A glutamate on a helix of Crl, the sigma factor-binding protein of Enterobacterales, sits in the middle of the site that this nanobody covers. All structures and effects described here come from computation, and none from a binding experiment.

The target sequence is: MTSSLNPTRGKLLKRFAQIGPYIREQQCQESQFFFDCLAVCVNKKVVPEKREFWGWWMKLERNNEQLIYHYQIGLFDKNGDWIHQNISKNDVAESINETLIRFHQFLKTAVSELEMTLIPDEKMNKFPLPIQP

The starting nanobody is: QLQLVESGGGLVQAGGSLRLSCTASGSAVLMGWFRQGPGKEREFVAVIFRSGGSTYYVDSVKGRFTISRDNAKNTLYLQMNSLKSEDTAVYYCAAFKYALTTWEPYWGKGTRVTVSS

Co-folded model of the target and the binder:
Amino acid sequence: MTSSLNPTRGKLLKRFAQIGPYIREQQCQESQFFFDCLAVCVNKKVVPEKREFWGWWMKLERNNEQLIYHYQIGLFDKNGDWIHQNISKNDVAESINETLIRFHQFLKTAVSELEMTLIPDEKMNKFPLPIQP
Amino acid sequence: QLQLVESGGGLVQAGGSLRLSCTASGSAVLMGWFRQGPGKEREFVAVIFRSGGSTYYVDSVKGRFTISRDNAKNTLYLQMNSLKSEDTAVYYCAAFKYALTTWEPYWGKGTRVTVSS
């Protein structure tokens, strides 16, 4: 029964794209899927090509029927690189955490529909929420 | 510093409804309900964000419980419908403030909910 439901990488990519504009296919690998969210613009008055964003990224590593996730909150800098950085402003932290929780909820649903299991990386710092979904 | 006072707990028959309230002494970014059943660890029930009003529920209560908040009154609510015996627990109001790059939790004393046969 479950062997006929072993989804291909392409099936996973297609389903993950349906969650929203989070997946970065160019940064995905054979058994690894990469997502990010540019949640809050640091300064809207900077020219578009130099704008920076507070947000998060998340990486999934596939191990058979399991997808192990690892995320970090940080800054998407003007060079297009994610910099690990803690958030000091309350409203920025709220926006980032709200987007991350919502994404995780949608991801969990998608993964469950594919008959796979979403598991936090054991070595990842605790989810920034006071609860574990 | 932040104080939370729950109310609304009581005895109710299976299939019934109950509404819990929690009044906070100040504003909090994230508020929620947790519960502790007999011999169990405290578990997450539902949370709600201040700004967007986004909500998240543990799977066992989805469709039956509704969390809401009144930011002007610093009051949190939990509408519990279609109650089951497994919902019997002490329900704790929780508030979480983000400060110094961490979440700081604040807890109420709890209100007991007993769901009979």

Residues are numbered sequentially along each chain, without an antibody scheme, and swaps are always in the nanobody. The glutamate is Crl's Glu94, which initially meets the nanobody's Val29, Phe49, Arg50 and Ser51. Its helix runs on through Asn97, Glu98, Ile101, Arg102 and Gln105. Beside it lie a target loop around Asn86 and the target's tail around Pro130.

The first variant carries Ser51Leu, and its predicted affinity is lower. The serine hydrogen-bonds to Crl's Glu94 through both backbone and side chain. Leucine has no hydroxyl, and losing that bond may be the cost in this setting, although the variant yields no reliable structure to check.

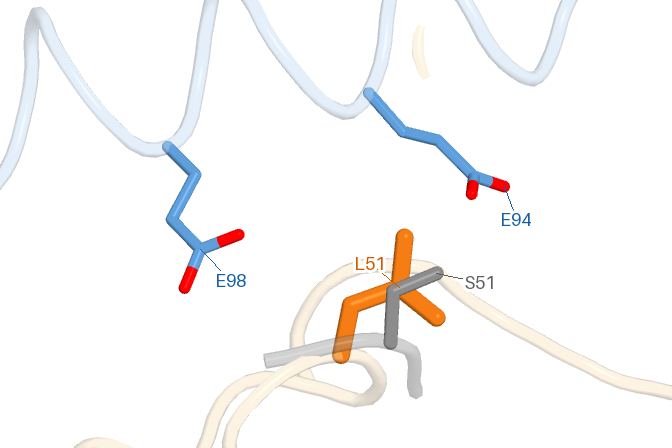
Ser51Leu is shown with the old side chain in gray, the new one in orange, and target residues Glu94 and Glu98 in blue. Only one of the repeated predictions is pictured each time, with dashes for its possible hydrogen bonds; only those that persist from model to model count as bonds in the text.

Thr55Ile is disfavored by the calculation. The threonine only grazes the target's Gln105, and the variant cannot be placed with confidence, so the contacts do not explain the loss.

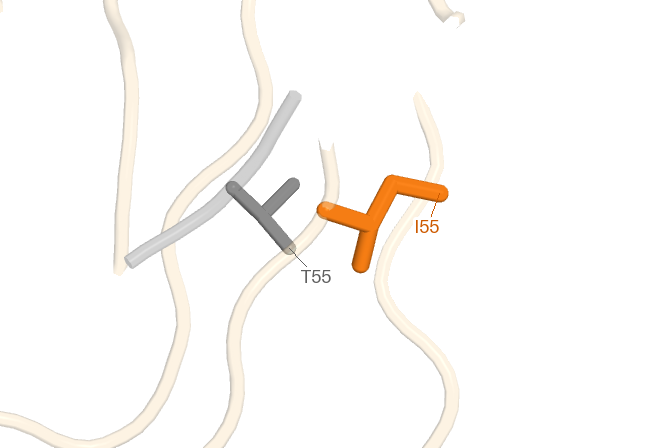
Thr55Ile is shown with no target residue close enough to draw.

Together, Val29Tyr, Leu30Ile and Phe49Asn reduce predicted binding. Val29 rests against Crl's Glu94 and Leu30 against its Pro130, while Phe49 lies across Glu94, Asn97, Glu98 and Ile101 of the helix. A small, polar asparagine would probably cover that surface poorly, but the new pose is uncertain and any of these swaps could contribute.

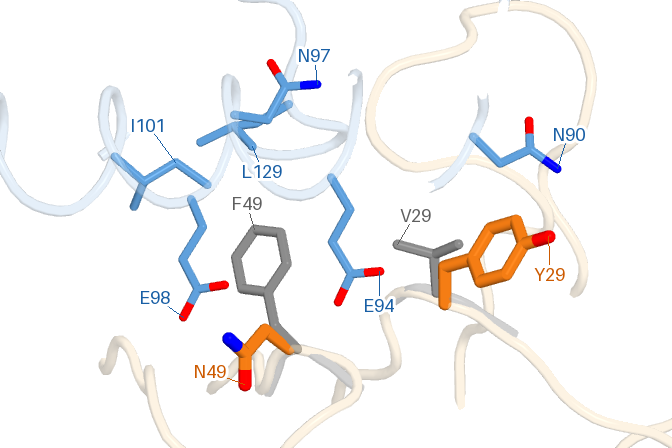
Val29Tyr and Phe49Asn are laid onto the earlier pose, near target Asn90, Glu94, Asn97, Glu98 and Ile101.

With Arg50Lys, Gly53Arg and Tyr56Met, predicted binding is essentially unchanged, and the starting design stays. Lys50 keeps the backbone hydrogen bond to Crl's Glu94. Met56 still touches the target's Ile101 but no longer its Gln105, and Arg53 puts a positive charge near the target's Arg102.

Elsewhere, the nanobody's Ser51 and Thr55 gain hydrogen bonds to Crl's Glu98 and Gln105, respectively. Ser51 loses its backbone bond to Glu94, and the nanobody's Trp103 leaves Crl's Asn97. These gains and losses plausibly cancel.

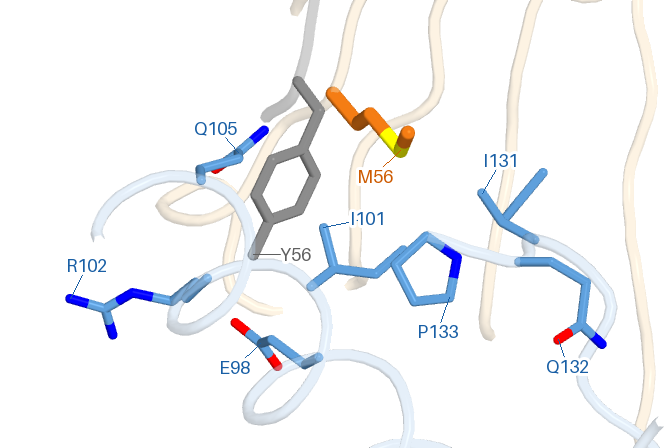
Tyr56Met appears with target residues including Glu98, Ile101, Arg102 and Gln105.

The combination of Tyr56Glu, Phe96Ile and Trp103Asn is predicted to destabilize the complex. It removes the rings that cover Crl's Ile101 and Gln105, its Pro130, and its Asn97 and Pro128, along with the tryptophan's hydrogen bond to the Pro128 backbone. No dependable pose emerges, perhaps because so much packing surface goes at once.

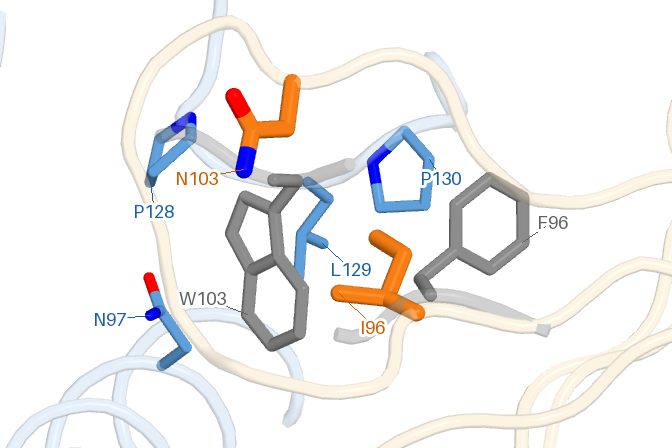
Trp103Asn and Phe96Ile are laid onto the earlier pose, beside target Asn97, Pro128, Leu129 and Pro130.

For Tyr56His alone, predicted affinity is lower. Tyrosine leans on the target's Ile101 and Gln105, whereas the histidine variant has no trustworthy placement. Since methionine is tolerated in combination, this position may need nonpolar contact with Ile101 more than it needs a ring.

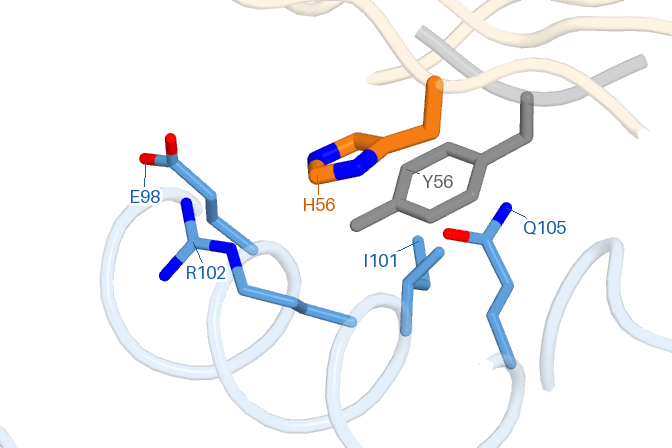
Tyr56His is drawn with target Glu98, Ile101, Arg102 and Gln105.

Pairing Ser54His with Ala99Tyr reduces predicted binding. The small Ser54 hydrogen-bonds to Crl's Glu98 and Arg102, while Ala99 has no lasting contact. Histidine may be too bulky to replace the hydroxyl, but the binding mode is unresolved and the tyrosine cannot be ruled out.

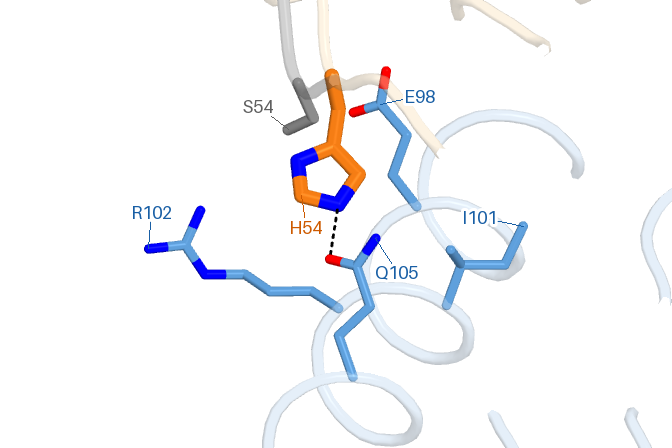
Ser54His is shown beside target Glu98, Ile101, Arg102 and Gln105.

A variant with Leu30Phe, Phe49Ile and Ser54Thr is disfavored by the calculation. Each swap keeps the broad chemistry but changes the shape of a residue that touches Crl, at its Pro130 or along its helix. With no convincing pose, one can only infer that shape matters at one or more of these positions.

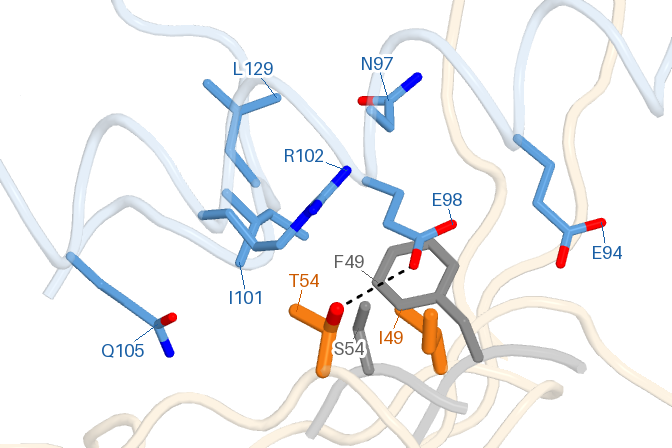
Phe49Ile and Ser54Thr appear with target residues including Glu94, Asn97, Glu98, Ile101 and Arg102.

With Gly52Ser, Tyr98Phe and Thr101Asn, predicted binding is improved, and this becomes the best design so far. The nanobody shifts on the target. Where glycine hardly reached Crl's Glu98, Ser52 hydrogen-bonds to it and adds a backbone bond to Glu94. Phe98 gives up the tyrosine's packing and hydrogen bond at the target's Ile87, and settles against its Ile73, Ala93 and Asn97.

Thr101 simply touched Crl's Asn86. Asn101 keeps that contact, packs against the target's Ile73, and hydrogen-bonds to the backbone of Ile73, Gln85 and Ile87. An amide both donates and accepts hydrogen bonds, which suits exposed backbone, though the credit belongs to the swaps as a group.

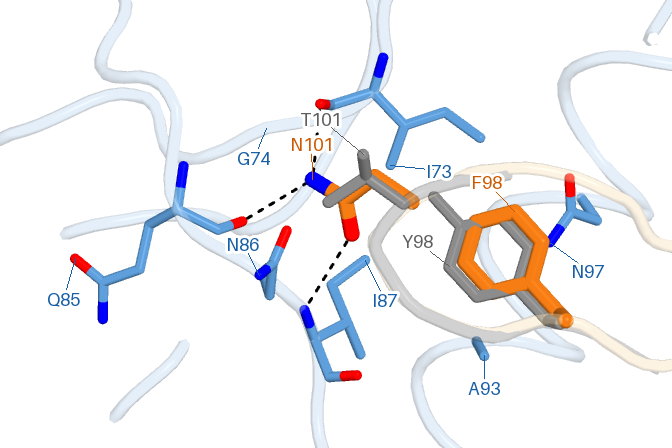
Tyr98Phe and Thr101Asn are shown with the old binder laid onto the new pose, near target Ile73, Gln85, Asn86, Ile87, Ala93 and Asn97.

Adding Phe49Asn, Phe96Ile and Thr102Met to that design makes predicted affinity far lower. Thr102 only brushes Crl's Phe127, so the likelier causes are the rings lost from its helix and its Pro130. The modelled complex is too uncertain to show new contacts.

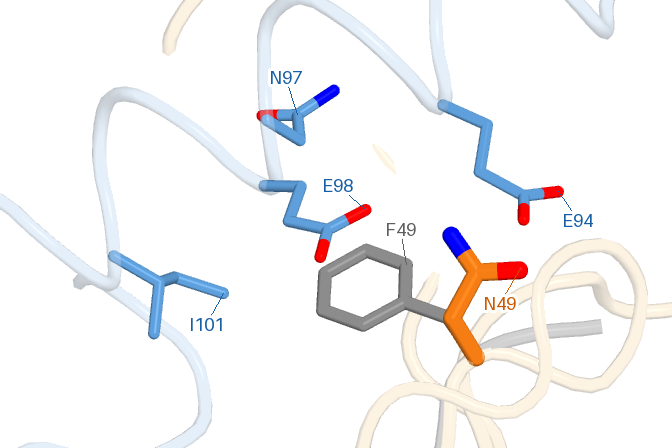
Phe49Asn is laid onto the earlier pose, against target Glu94, Asn97, Glu98 and Ile101.

Phe49Arg by itself is predicted to destabilize the complex greatly. Arginine might seem a natural partner for Crl's Glu94 and Glu98, yet no credible pose results. The phenylalanine packs against those glutamates as well as Asn97 and Ile101, which suggests that a flat, nonpolar face serves better here than an opposite charge. Even acidic side chains have carbon stems to pack against.

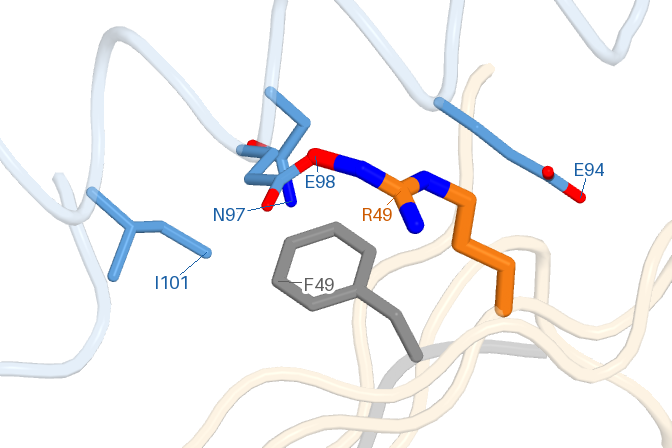
Phe49Arg is drawn with target Glu94, Asn97, Glu98 and Ile101.

The pair Phe49Asn and Trp103Thr is strongly disfavored by the calculation. In the best design so far, Trp103 hydrogen-bonds to Crl's Asn97 and lies against both that residue and Pro130, bridging helix and tail. Threonine is probably too short for this, but the variant cannot be positioned reliably, and its effect is mixed with the loss of Phe49.

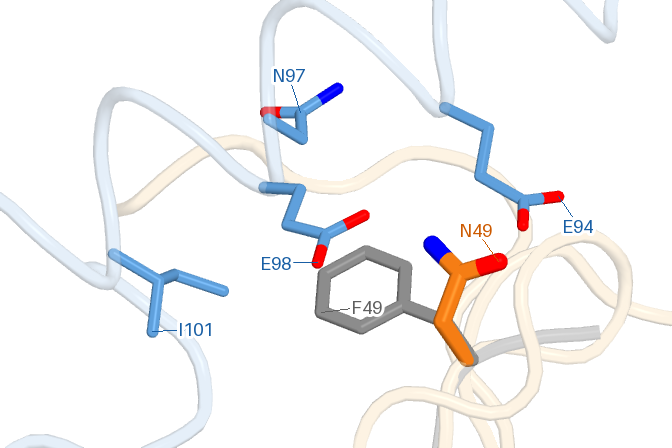
Phe49Asn from this variant is overlaid on the earlier pose, with target Glu94, Asn97, Glu98 and Ile101.

Thr102Gln and Glu104Tyr give higher predicted affinity, and both are carried forward. The longer glutamine forms a hydrogen bond to Crl's Asn125, where threonine merely skimmed Phe127. The nanobody's Tyr56 also gains a bond to the target's Arg102. Position 104 has no steady contact before or after, so any contribution from it is unexplained.

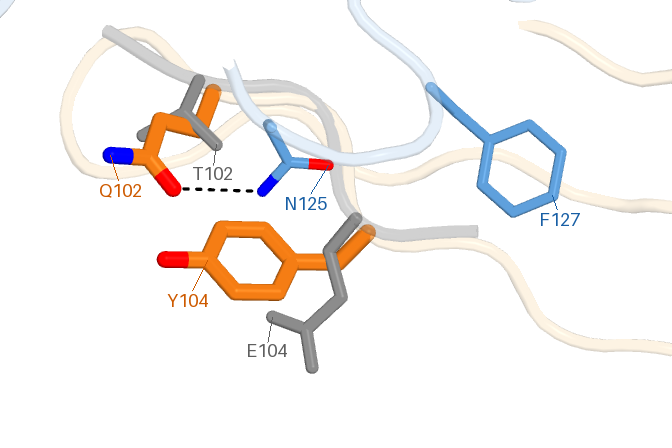
Thr102Gln and Glu104Tyr are shown with target Asn125 and Phe127.

The single swap Val29Leu is predicted to stabilize the complex and joins the best design so far. Valine touches only Crl's Glu94, while leucine also reaches Asn90 and Ala93. The extra carbon appears to let it cover the preceding turn of the helix.

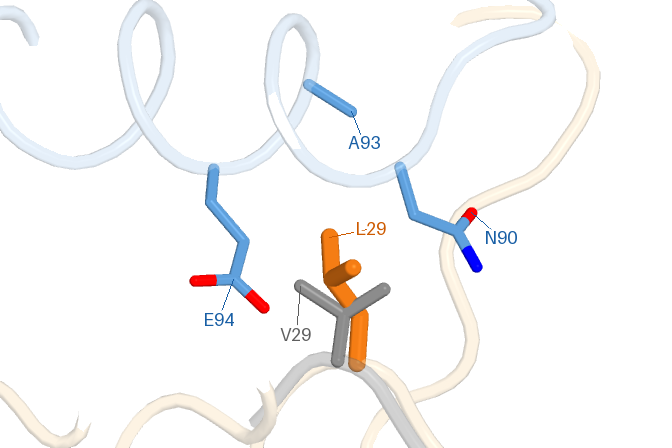
Val29Leu appears beside target Asn90, Ala93 and Glu94.

When Arg50Gly, Ser51Leu and Leu100Asn come together, predicted binding is improved, and all are kept. Gly50 retains the hydrogen bond to Crl's Glu94, since a backbone bond needs no side chain. Leu51 keeps its own backbone bond and trades the serine's side-chain bond for packing against the target's Asn90, Asp91 and Glu94. Asn100 hydrogen-bonds to Crl's Asn86, which leucine only lay against. The nanobody's Leu29 and Val47 lose their respective contacts with Crl's Ala93 and Ile131.

Notice that Ser51Leu is disfavored alone in the starting design. The shifted pose or the flexible neighboring glycine may now accommodate it, or the other swaps may outweigh its cost.

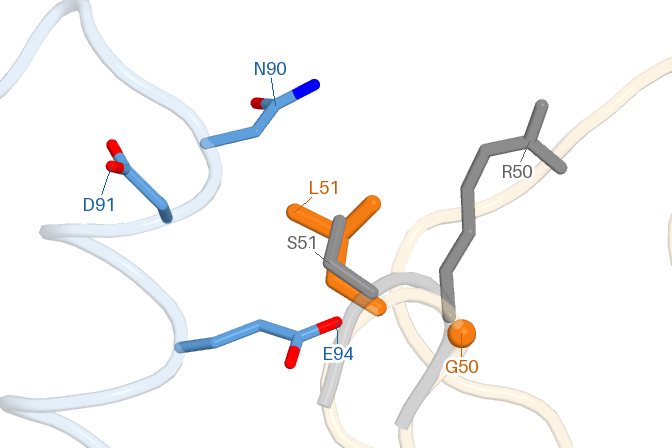
Ser51Leu and Arg50Gly are drawn with target Asn90, Asp91 and Glu94.

Leu51His, Asn101Ile and Trp103Leu sharply reduce predicted binding. His51 hydrogen-bonds to Crl's Glu94 but lacks the leucine's packing. Ile101 of the nanobody touches the target's Asn86 and Ser88, with none of the asparagine's bonds to backbone. Leu103 sits on the target's Pro128, Leu129 and Pro130, away from Asn97.

The pose moves, and the nanobody's Ser52 and Phe98 lose hold of Crl's Glu94 and Ile73, respectively. The lost hydrogen bonds are a plausible cause, though no swap is isolated.

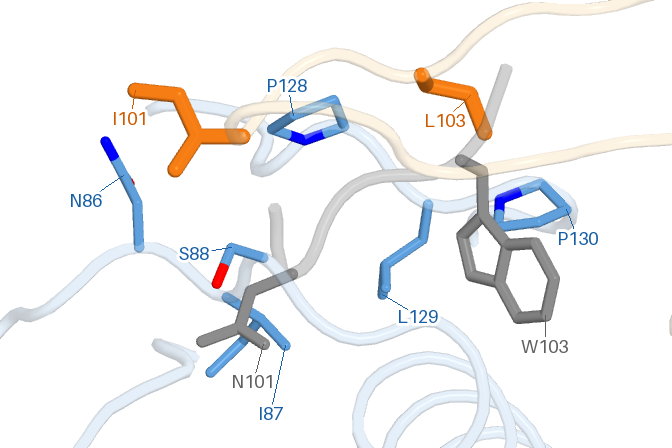
Asn101Ile and Trp103Leu are shown with the old binder laid onto the new pose, near target Asn86 to Ser88 and Pro128 to Pro130.

With Gly50Tyr, Leu51Ile and Phe96Trp, predicted affinity is lower. Positions 50 and 51 keep the same contacts, but Trp96 loses the phenylalanine's hold on Crl's Pro130. The nanobody's Phe98 also parts from the target's Asn97, and its Trp107 from the target's Phe127. The larger ring at 96 may fit poorly, although the other swaps could share the blame.

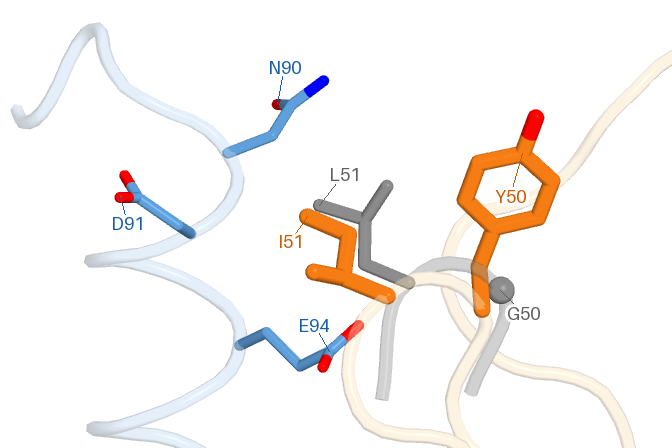
Leu51Ile and Gly50Tyr appear with target Asn90, Asp91 and Glu94.

The best design overall carries Val29Leu, Arg50Gly, Ser51Leu, Gly52Ser, Tyr98Phe, Leu100Asn, Thr101Asn, Thr102Gln and Glu104Tyr. Its predicted binding is far better than that of the start, and its interface is modelled with confidence.

Its sequence is: QLQLVESGGGLVQAGGSLRLSCTASGSALLMGWFRQGPGKEREFVAVIFGLSGSTYYVDSVKGRFTISRDNAKNTLYLQMNSLKSEDTAVYYCAAFKFANNQWYPYWGKGTRVTVSS

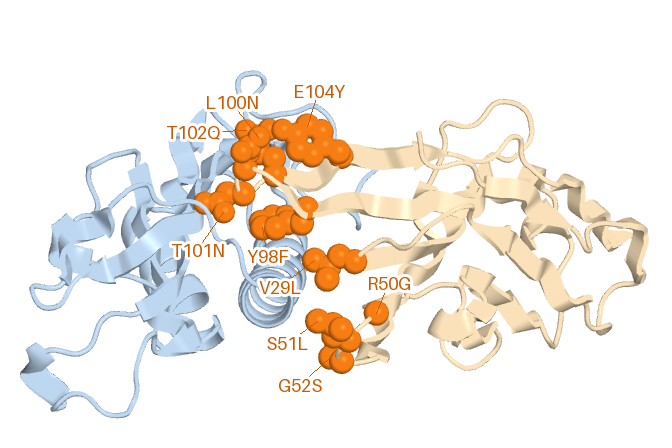
The whole final complex shows Crl in pale blue and the nanobody in pale orange, with side chains that differ from the start as orange spheres.

Along Crl's helix, the predictions favor a binder with phenylalanine at 49 and backbone hydrogen bonds from positions 50 to 52 to the target's Glu94. Leucine at 29 extends the packing toward Crl's Asn90, as does leucine at 51 in a suitable setting. Small hydroxyl side chains at binder positions 52 and 54 suit the target's Glu98, and tyrosine at 56 covers its Ile101.

On the flanks, the favored binder sets Phe98 against Crl's Ile73 and Ala93, and uses amides at 100, 101 and 102 to reach the target's Asn86, the nearby backbone and Asn125. Its Leu30, Phe96 and Trp103 gather around Crl's Pro130. These preferences rest on grouped swaps, so they are less certain than those at 29 and 49.

The predictions argue most directly against arginine at 49, isoleucine at 55 and histidine at 56. More broadly, every variant that replaces the binder's Phe49, Ser54, Phe96 or Trp103 is disfavored, so the calculation favors keeping that core and adding packing and hydrogen bonds around it.